# Nanobody mutations against a DUF1273 domain

The target was a DUF1273 domain-containing protein from a Clostridiales bacterium.

Target sequence: MNLCNITPPEQTCCFTGHRRIQPSQVEELNKRLSSIIDTLYKEGVRHFRCGGALGFDSLAALAVIRSKREHSDIRLILILPCIDQTHGWSRADERIYERIRESADEVVYTATEYSRQNMLLRDRALVDGCGICVAYMNSASGGTGYTVRYAVRSGLRVLNLGKSAIPIFTTA

Starting nanobody, numbered sequentially along the chain: DVQLQASGGGSVQAGGSLRLSCVASQNISNFDSMGWYRQVPGSQRERVALIHYDFTVYAGSVEGRFTISRDNAKNSIYLQMNNLKPEDSAVYYCRADSIRSYWGQGTQVTVSS

Structure prediction before any mutation:
């Protein structure tokens, strides 16, 4: 039984994906995000974790925010690497980030300063305690590939919204 | 609908080997993952081995002794179980995941001292 803020892993989903999304793919990706969030909600998922980065993270967070309008028991949790993550971002990207942060039900900072080590700590905190990971991965290399492999080894069911050329097997 | 047919269980003396097979009713490249789980009565199913695109994952208790493999042409995965121990005795289940999860009916493995 969950008391207060402790949620079973099977009710918690995280998102991971590439930071650059081709503009021509955004509309289709938004439709797929909405569809998979709805399916997971029907399975009992209520807590959705996003990392706050550009690209897929932002699309995922916005999709969760949209779904909250239809399902008031959905919670958006941001797992952020540091307080000043947006250093060097455009003002438009900073404003989107701030709106996402203001809409979140919980914001967790895993470190005070930006560093590569702190990004890895955030990636683990994003995954640890989840039962499902929704990925946008076109290549198995890089940071998204690392996070997906960590999720698989940790026992999460990983569902890839990337192109069908990279099928991802998952666990319960 | 997806069907998974597991086979290859049986009785063997400790130190022996068995090879489990799981045949899917559809092209296994359509799944996000496939794997083997096992269950002793009164316990939850535990993951034994998983095949994920380009890599495999094993439970610590079976690493080095068990090998999962895939044959796309036969729509099958396999579990080669070597140096079996009495604590490996369980019902072994094949599982496949996409947006939905599918289970096979299981095959009994019994390892005698």
């Amino acid at each position: 039984m969950n008391l207060c803020n402790i949620t079973p892993p099977e009710q918690t989903c995280c998102f991971t994906g590439h930071r650059r999304i081709q503009p021509s793919q955004v509309e289709e990706l938004n439709k797929r995000l909405s569809s998979i969030i709805d399916t997971l909600y029907k399975e009992g998922v209520r807590h959705f974790r996003c990392g706050g980065a550009l690209g897929f993270d932002s699309l995922a967070a916005l999709a969760v925010i949209r779904s909250k309008r239809e399902h008031s028991d959905i919670r958006l949790i941001l797992i952020l690497p540091c307080i000043d993550q947006t250093h060097g971002w455009s003002r438009a990207d900073e404003r989107i980030y701030e709106r996402i942060r203001e809409s979140a039900d919980e914001v967790v900072y895993t470190a005070t300063e930006y560093s590569r080590q702190n990004m890895l700590l955030r990636d683990r905190a994003l995954v640890d305690g989840c039962g499902i990971c929704v990925a946008y991965m076109n290549s198995a290399s890089g940071g998204t590939g690392y996070t997906v492999r960590y999720a698989v080894r940790s026992g999460l069911r990983v569902l890839n919204l990337g192109k069908s050329a990279i099928p991802i097997f998952t666990t319960a | 609908d997806v069907q998974l047919q597991a086979s290859g269980g049986g009785s063997v003396q400790a130190g022996g080997s068995l090879r489990l097979s799981c045949v899917a009713s559809q092209n296994i490249s359509n799944f996000d993952s496939m794997g083997w789980y096992r269950q002793v009565p009164g316990s939850q199913r535990e993951r034994v081995a998983l095949i994920h695109y380009d890599f495999t994952v094993y439970a610590g208790s079976v690493e080095g002794r068990f090998t999962i493999s895939r044959d796309n042409a036969k729509n099958s995965i396999y579990l080669q179980m070597n140096n079996l121990k009495p604590e490996d005795s369980a019902v072994y289940y094949c599982r496949a995941d996409s947006i939905r999860s599918y289970w096979g009916q299981g095959t009994q493995v019994t390892v005698s001292s």

All structures and outcomes here were computed, and none was confirmed by experiment.

## The helix and its surroundings

Trial 1 combined F55->L in CDR2 with S98->F in CDR3, and the variant was predicted to bind less strongly than the starting design, the first reference. Binder F55 had rested on the target's helical R149 and V152, while S98 had grazed target R157 and L159. No reliable pose emerged, and neither mutation could be blamed individually.

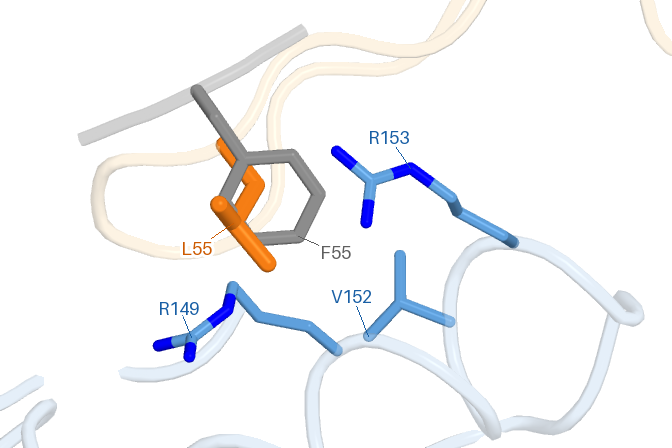
F55->L overlaid on the earlier pose near R149, V152 and R153, with the old side chain gray, the new one orange and target residues blue. Here and below, any dashes link polar atoms that lie close in one sampled model; the text counts only contacts that most of the models share.

Trial 2 checked S33->G in CDR1 with H52->Y in CDR2 in silico, and looked like a wash. Glycine gave up a marginal contact with target I168, while tyrosine extended histidine's packing from target V152 to V148 and V158. The pose shifted, bringing binder S29 and Y53 against target K163, without net benefit. The reference stayed.

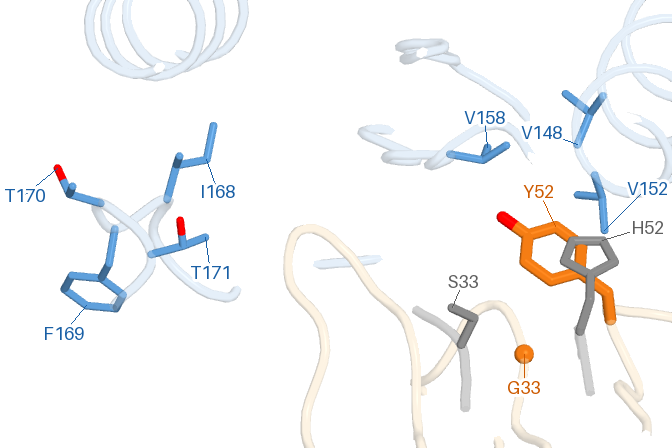
H52->Y and S33->G beside target V148, V152, V158 and I168.

In trial 3, D32->N and I51->F left the predicted hold looser than the reference's. Binder D32 had leaned on target L159, and I51 had just reached target F169. The amide removed a charge and the ring added bulk, but with no dependable pose their effects remained unclear.

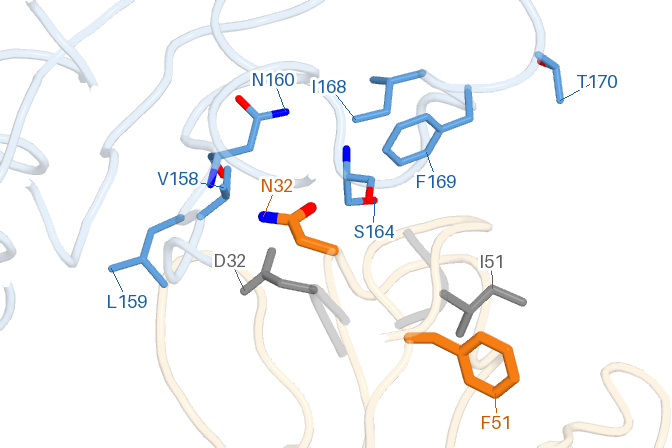
D32->N and I51->F near target L159, N160 and F169.

Trial 4's Y53->M, F55->D form performed worse than the reference in prediction and could not be placed reliably. It removed two binder rings, Y53 from target I166 and P167, and F55 from the helix. Putting a carboxylate beside target V152 may have been costly, even with R149 nearby.

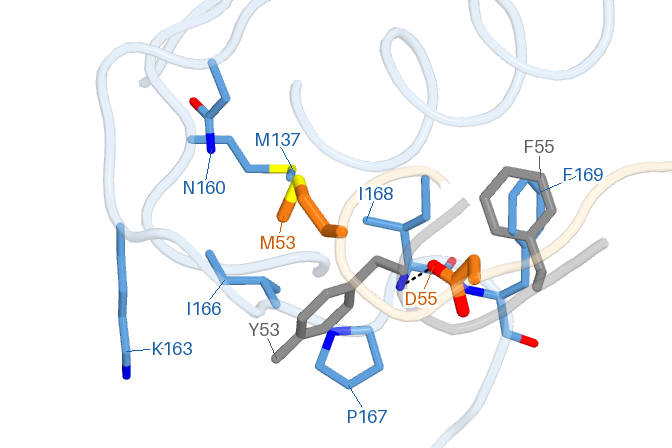
Y53->M and F55->D, with target M137, I166, P167 and F169.

The S33->L variant of trial 5 was predicted to bind less strongly. Serine had only brushed target I168, and leucine yielded no convincing complex. Since glycine had been tolerated alongside H52->Y, this position may have had room only for small residues.

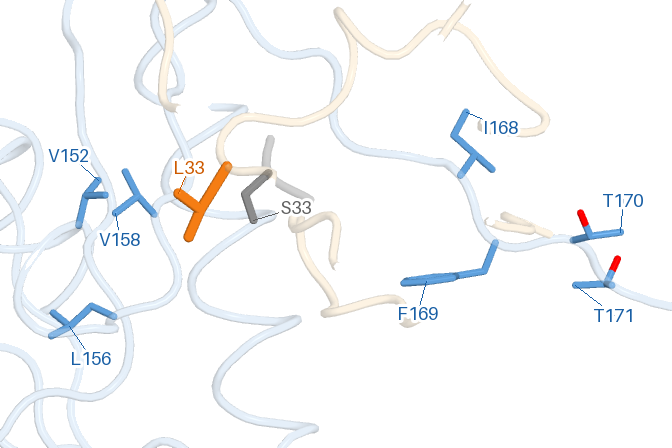
S33->L near target V158, I168 and F169.

Trial 6 checked S29->F in CDR1 with F55->L in silico, and looked like an upgrade. Binder L55 kept the contacts with target R149 and V152 and added F169, suggesting that a branched aliphatic side chain fitted well between helix and loop. Position 29 made no consistent contact before or after, though its contribution could not be excluded. The pair became the reference, casting suspicion on S98->F in trial 1.

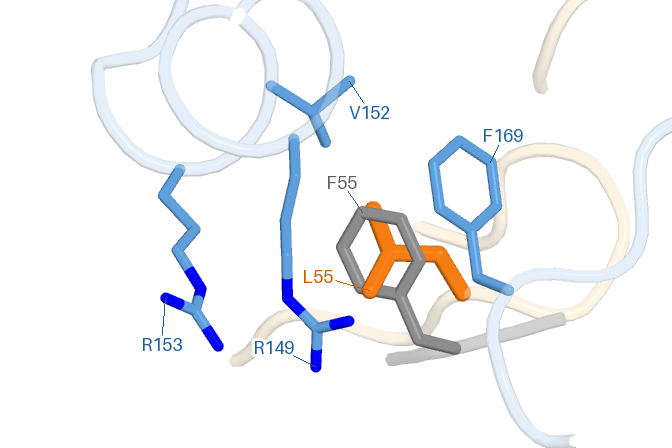
F55->L against target R149, V152, R153 and F169.

## Around the R157 strand

In trial 7, H52->Y and S98->F left the predicted hold much looser, with no trustworthy pose. Binder H52 had by then been touching target V152, V158 and F169, and S98 still skirted the strand. Both failures containing F98 pointed toward that ring, although it was never tested alone.

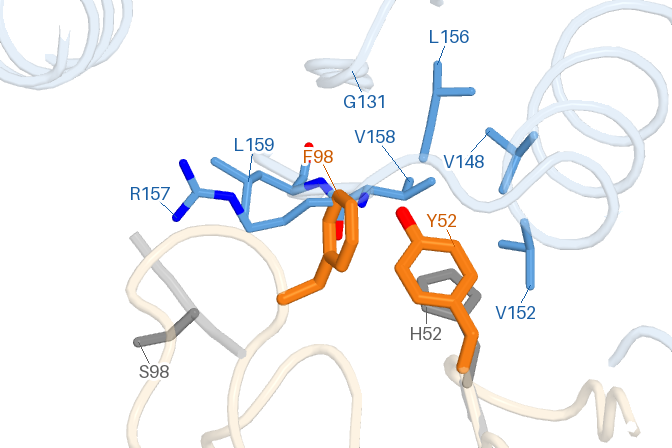
H52->Y and S98->F overlaid on the earlier pose, near target V152, R157, V158 and L159.

Trial 8's S98->V form performed far worse than the reference in prediction. Serine's slight contact with target R157 and L159 gave way to an uncertain pose. Even a modest hydrophobic replacement was damaging, so serine's size or hydroxyl may have mattered for the shape of CDR3.

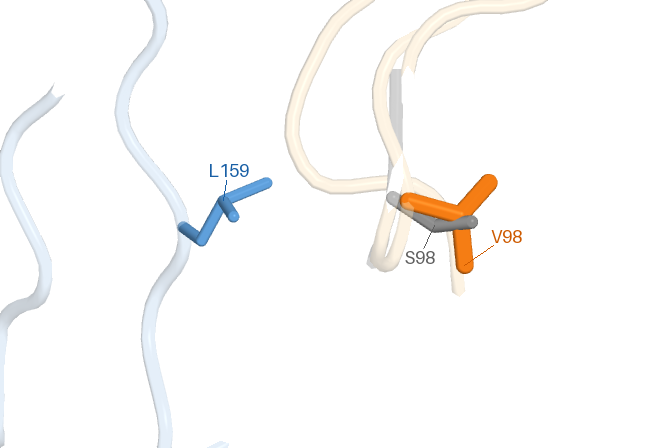
S98->V beside target L159.

Trial 9 paired L55->Q with R95->S in CDR3, and the variant was predicted to bind far less strongly. Serine removed a positive charge close to target R157, which might have relieved repulsion, but glutamine put a polar amide where leucine had met target V152 and F169. No arrangement was convincing enough to separate these effects.

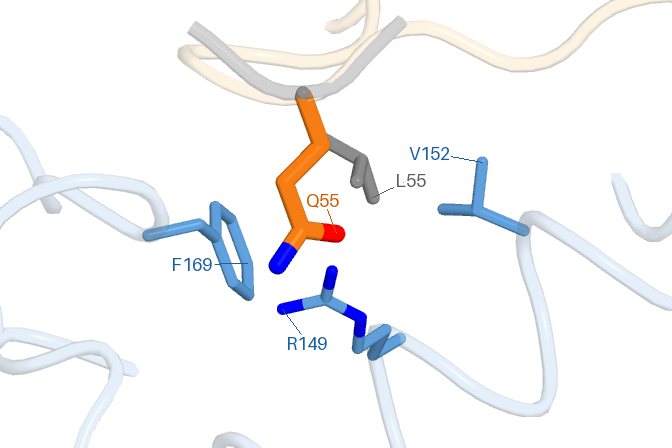
L55->Q overlaid on the earlier pose, beside target R149, V152 and F169.

## The target's C-terminal loop

Trial 10 checked Y53->L with S98->Y in silico, and looked like a large downgrade, without a settled pose. Binder Y53 had nestled against target M137, N160, I166 and P167 and hydrogen-bonded to N160. Leucine offered neither ring nor hydroxyl, and tyrosine enlarged the already sensitive position 98.

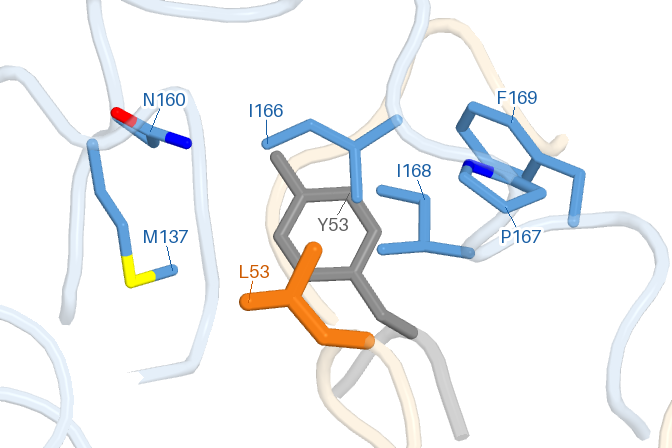
Y53->L among target M137, N160, I166 and P167.

In trial 11, Y53->I alone left the predicted hold much looser and the placement unresolved. Together with the methionine and leucine variants, this suggested that hydrophobicity was insufficient. The site seemed to need tyrosine's broad ring, its hydrogen bond to target N160, or both.

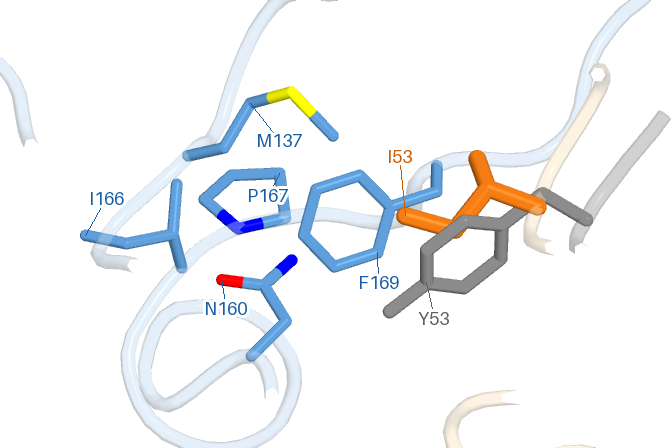
Y53->I near target M137, N160, I166 and P167.

Trial 12's N30->R, D54->S form performed far worse than the reference in prediction, with no credible pose. Binder N30 had lacked a regular partner, whereas D54 had hydrogen-bonded to the backbone of target F169 and T170. Shorter, neutral serine may have failed to hold that loop, though the added arginine could also have hurt.

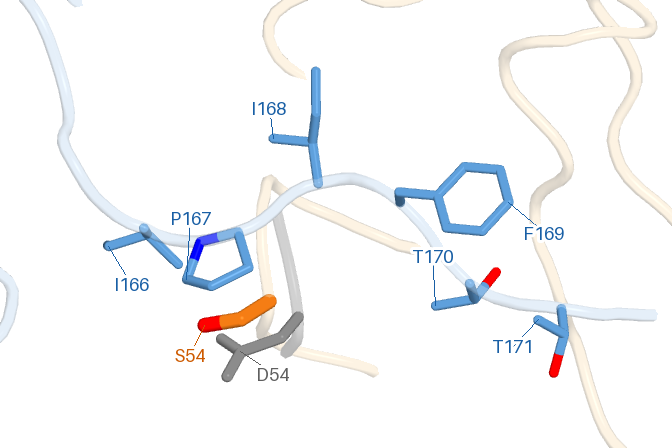
D54->S alongside target I168, F169 and T170.

## Where helix, strand and loop meet

The D32->N, H52->F variant of trial 13 was predicted to bind more strongly, and became the reference. Binder N32 preserved aspartate's packing on target L159 and hydrogen bond to the N160 backbone. F52 added target V148 to V152, V158 and F169, a nonpolar cluster that plausibly suited a ring without polar atoms. Binder Y53 also gained target F169, while D54 gained P167 and a hydrogen bond to the I168 backbone. The contacts pointed to F52, but neither mutation was isolated.

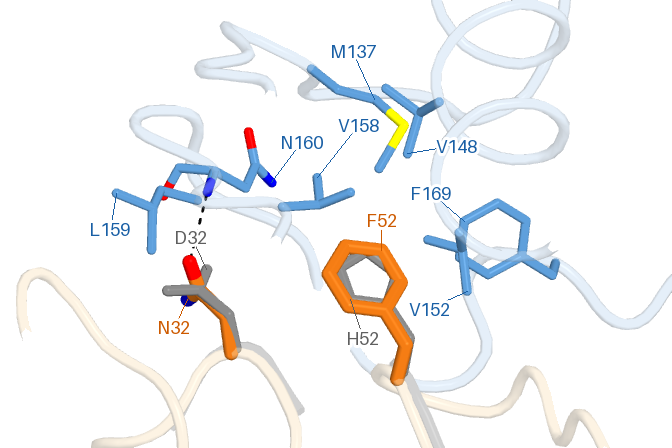
H52->F and D32->N, with target V148, V152, V158, L159, N160 and F169.

Trial 14 checked T56->W in CDR2 in silico, and looked like a large downgrade. Neither residue touched the target consistently. However, binder F29 lost a contact it had acquired with target I166, and D54 lost its hydrogen bond to the target's T170 backbone. The bulky indole may have disturbed the binding loops indirectly.

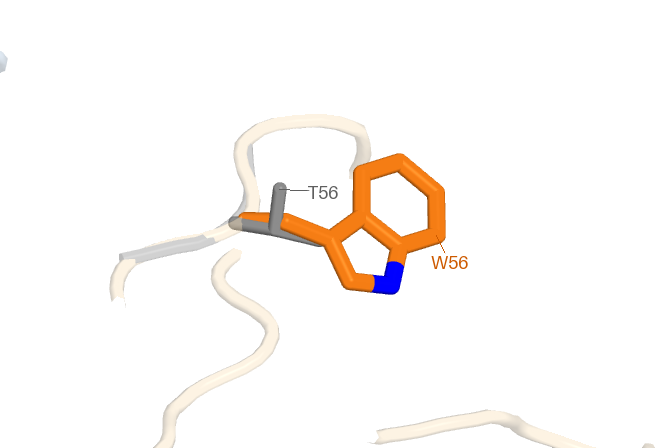
T56->W, with no target residue close enough to be drawn.

In trial 15, F29->R and D54->F left the predicted hold much looser. Arginine traded packing on target I166 for a glancing contact with S164. F54 touched only target I168, abandoning aspartate's hydrogen bonds along I168 to T170. Binder F52, Y53 and L55 all lost target F169, although Y53 gained M137. As with the serine variant, this suggested that D54 held the target loop in place for its neighbors.

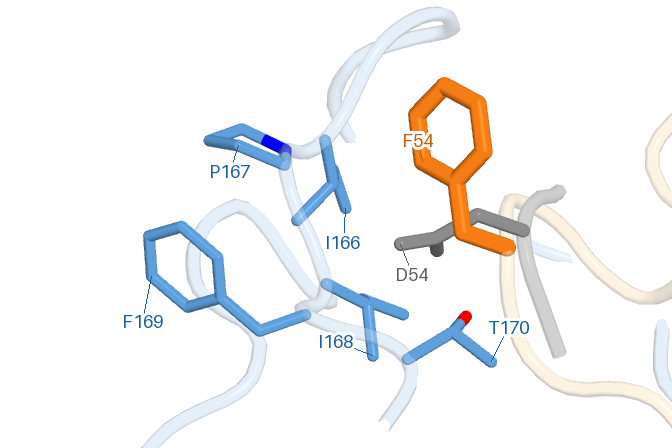
D54->F beside target P167, I168, F169 and T170.

Trial 16's D97->I form, mutated in CDR3, performed better than the reference in prediction and was kept. Both side chains lay against target R157, and isoleucine may have better suited the arginine's aliphatic stem. Framework R47 regained a hydrogen bond to the target's R153 backbone, while binder S101 lost one to R157, so the contacts explained the gain only partly.

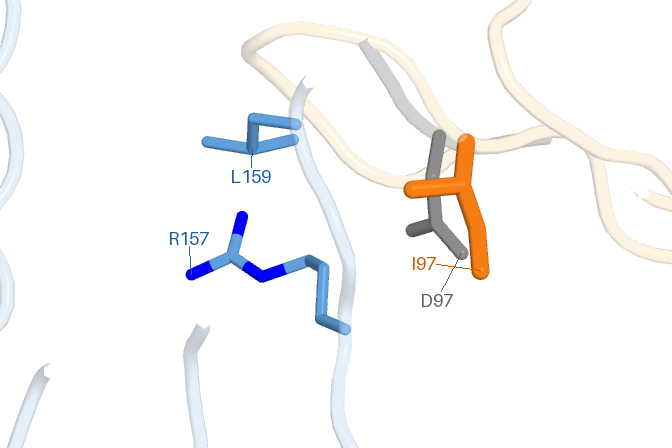
D97->I next to target R157 and L159.

## The assembled interface

The best design came from trial 16 and carried S29->F, D32->N, H52->F, F55->L and D97->I. It was predicted to bind far better than the start, with moderate confidence in the modelled interface.

Final nanobody: DVQLQASGGGSVQAGGSLRLSCVASQNIFNFNSMGWYRQVPGSQRERVALIFYDLTVYAGSVEGRFTISRDNAKNSIYLQMNNLKPEDSAVYYCRAISIRSYWGQGTQVTVSS

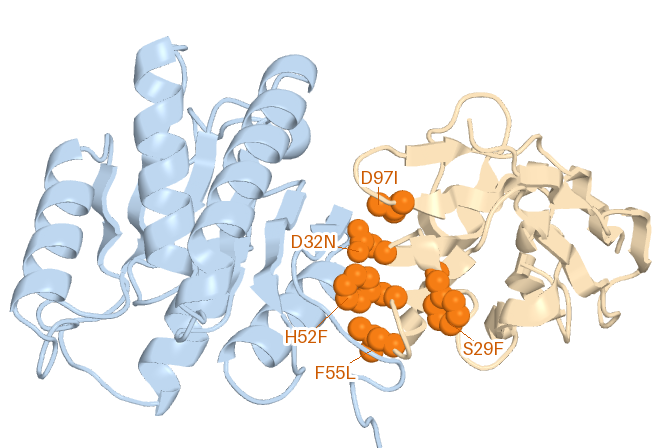
The final complex, with the target pale blue, the binder pale orange and the mutated side chains as orange spheres.

The predictions favored a binder centered on CDR2. That meant phenylalanine at 52 against target V148, V152, V158 and F169, and leucine at 55 against R149, V152 and F169. Between them, tyrosine at 53 supplied packing and a hydrogen bond to target N160, and aspartate at 54 bonded to the target loop's backbone.

At the edges, the favored design placed F29 on target I166, N32 on L159 and I97 on R157. Binder R47 hydrogen-bonded to the target's helix backbone, and the backbone of binder I99 to target R157.

The clearest things to avoid were leucine at binder position 33, isoleucine at 53, tryptophan at 56 and valine at 98. Evidence from paired mutations also argued against rings at 98, polar side chains at 55 and replacing D54. Positions with little direct contact were not necessarily free to change.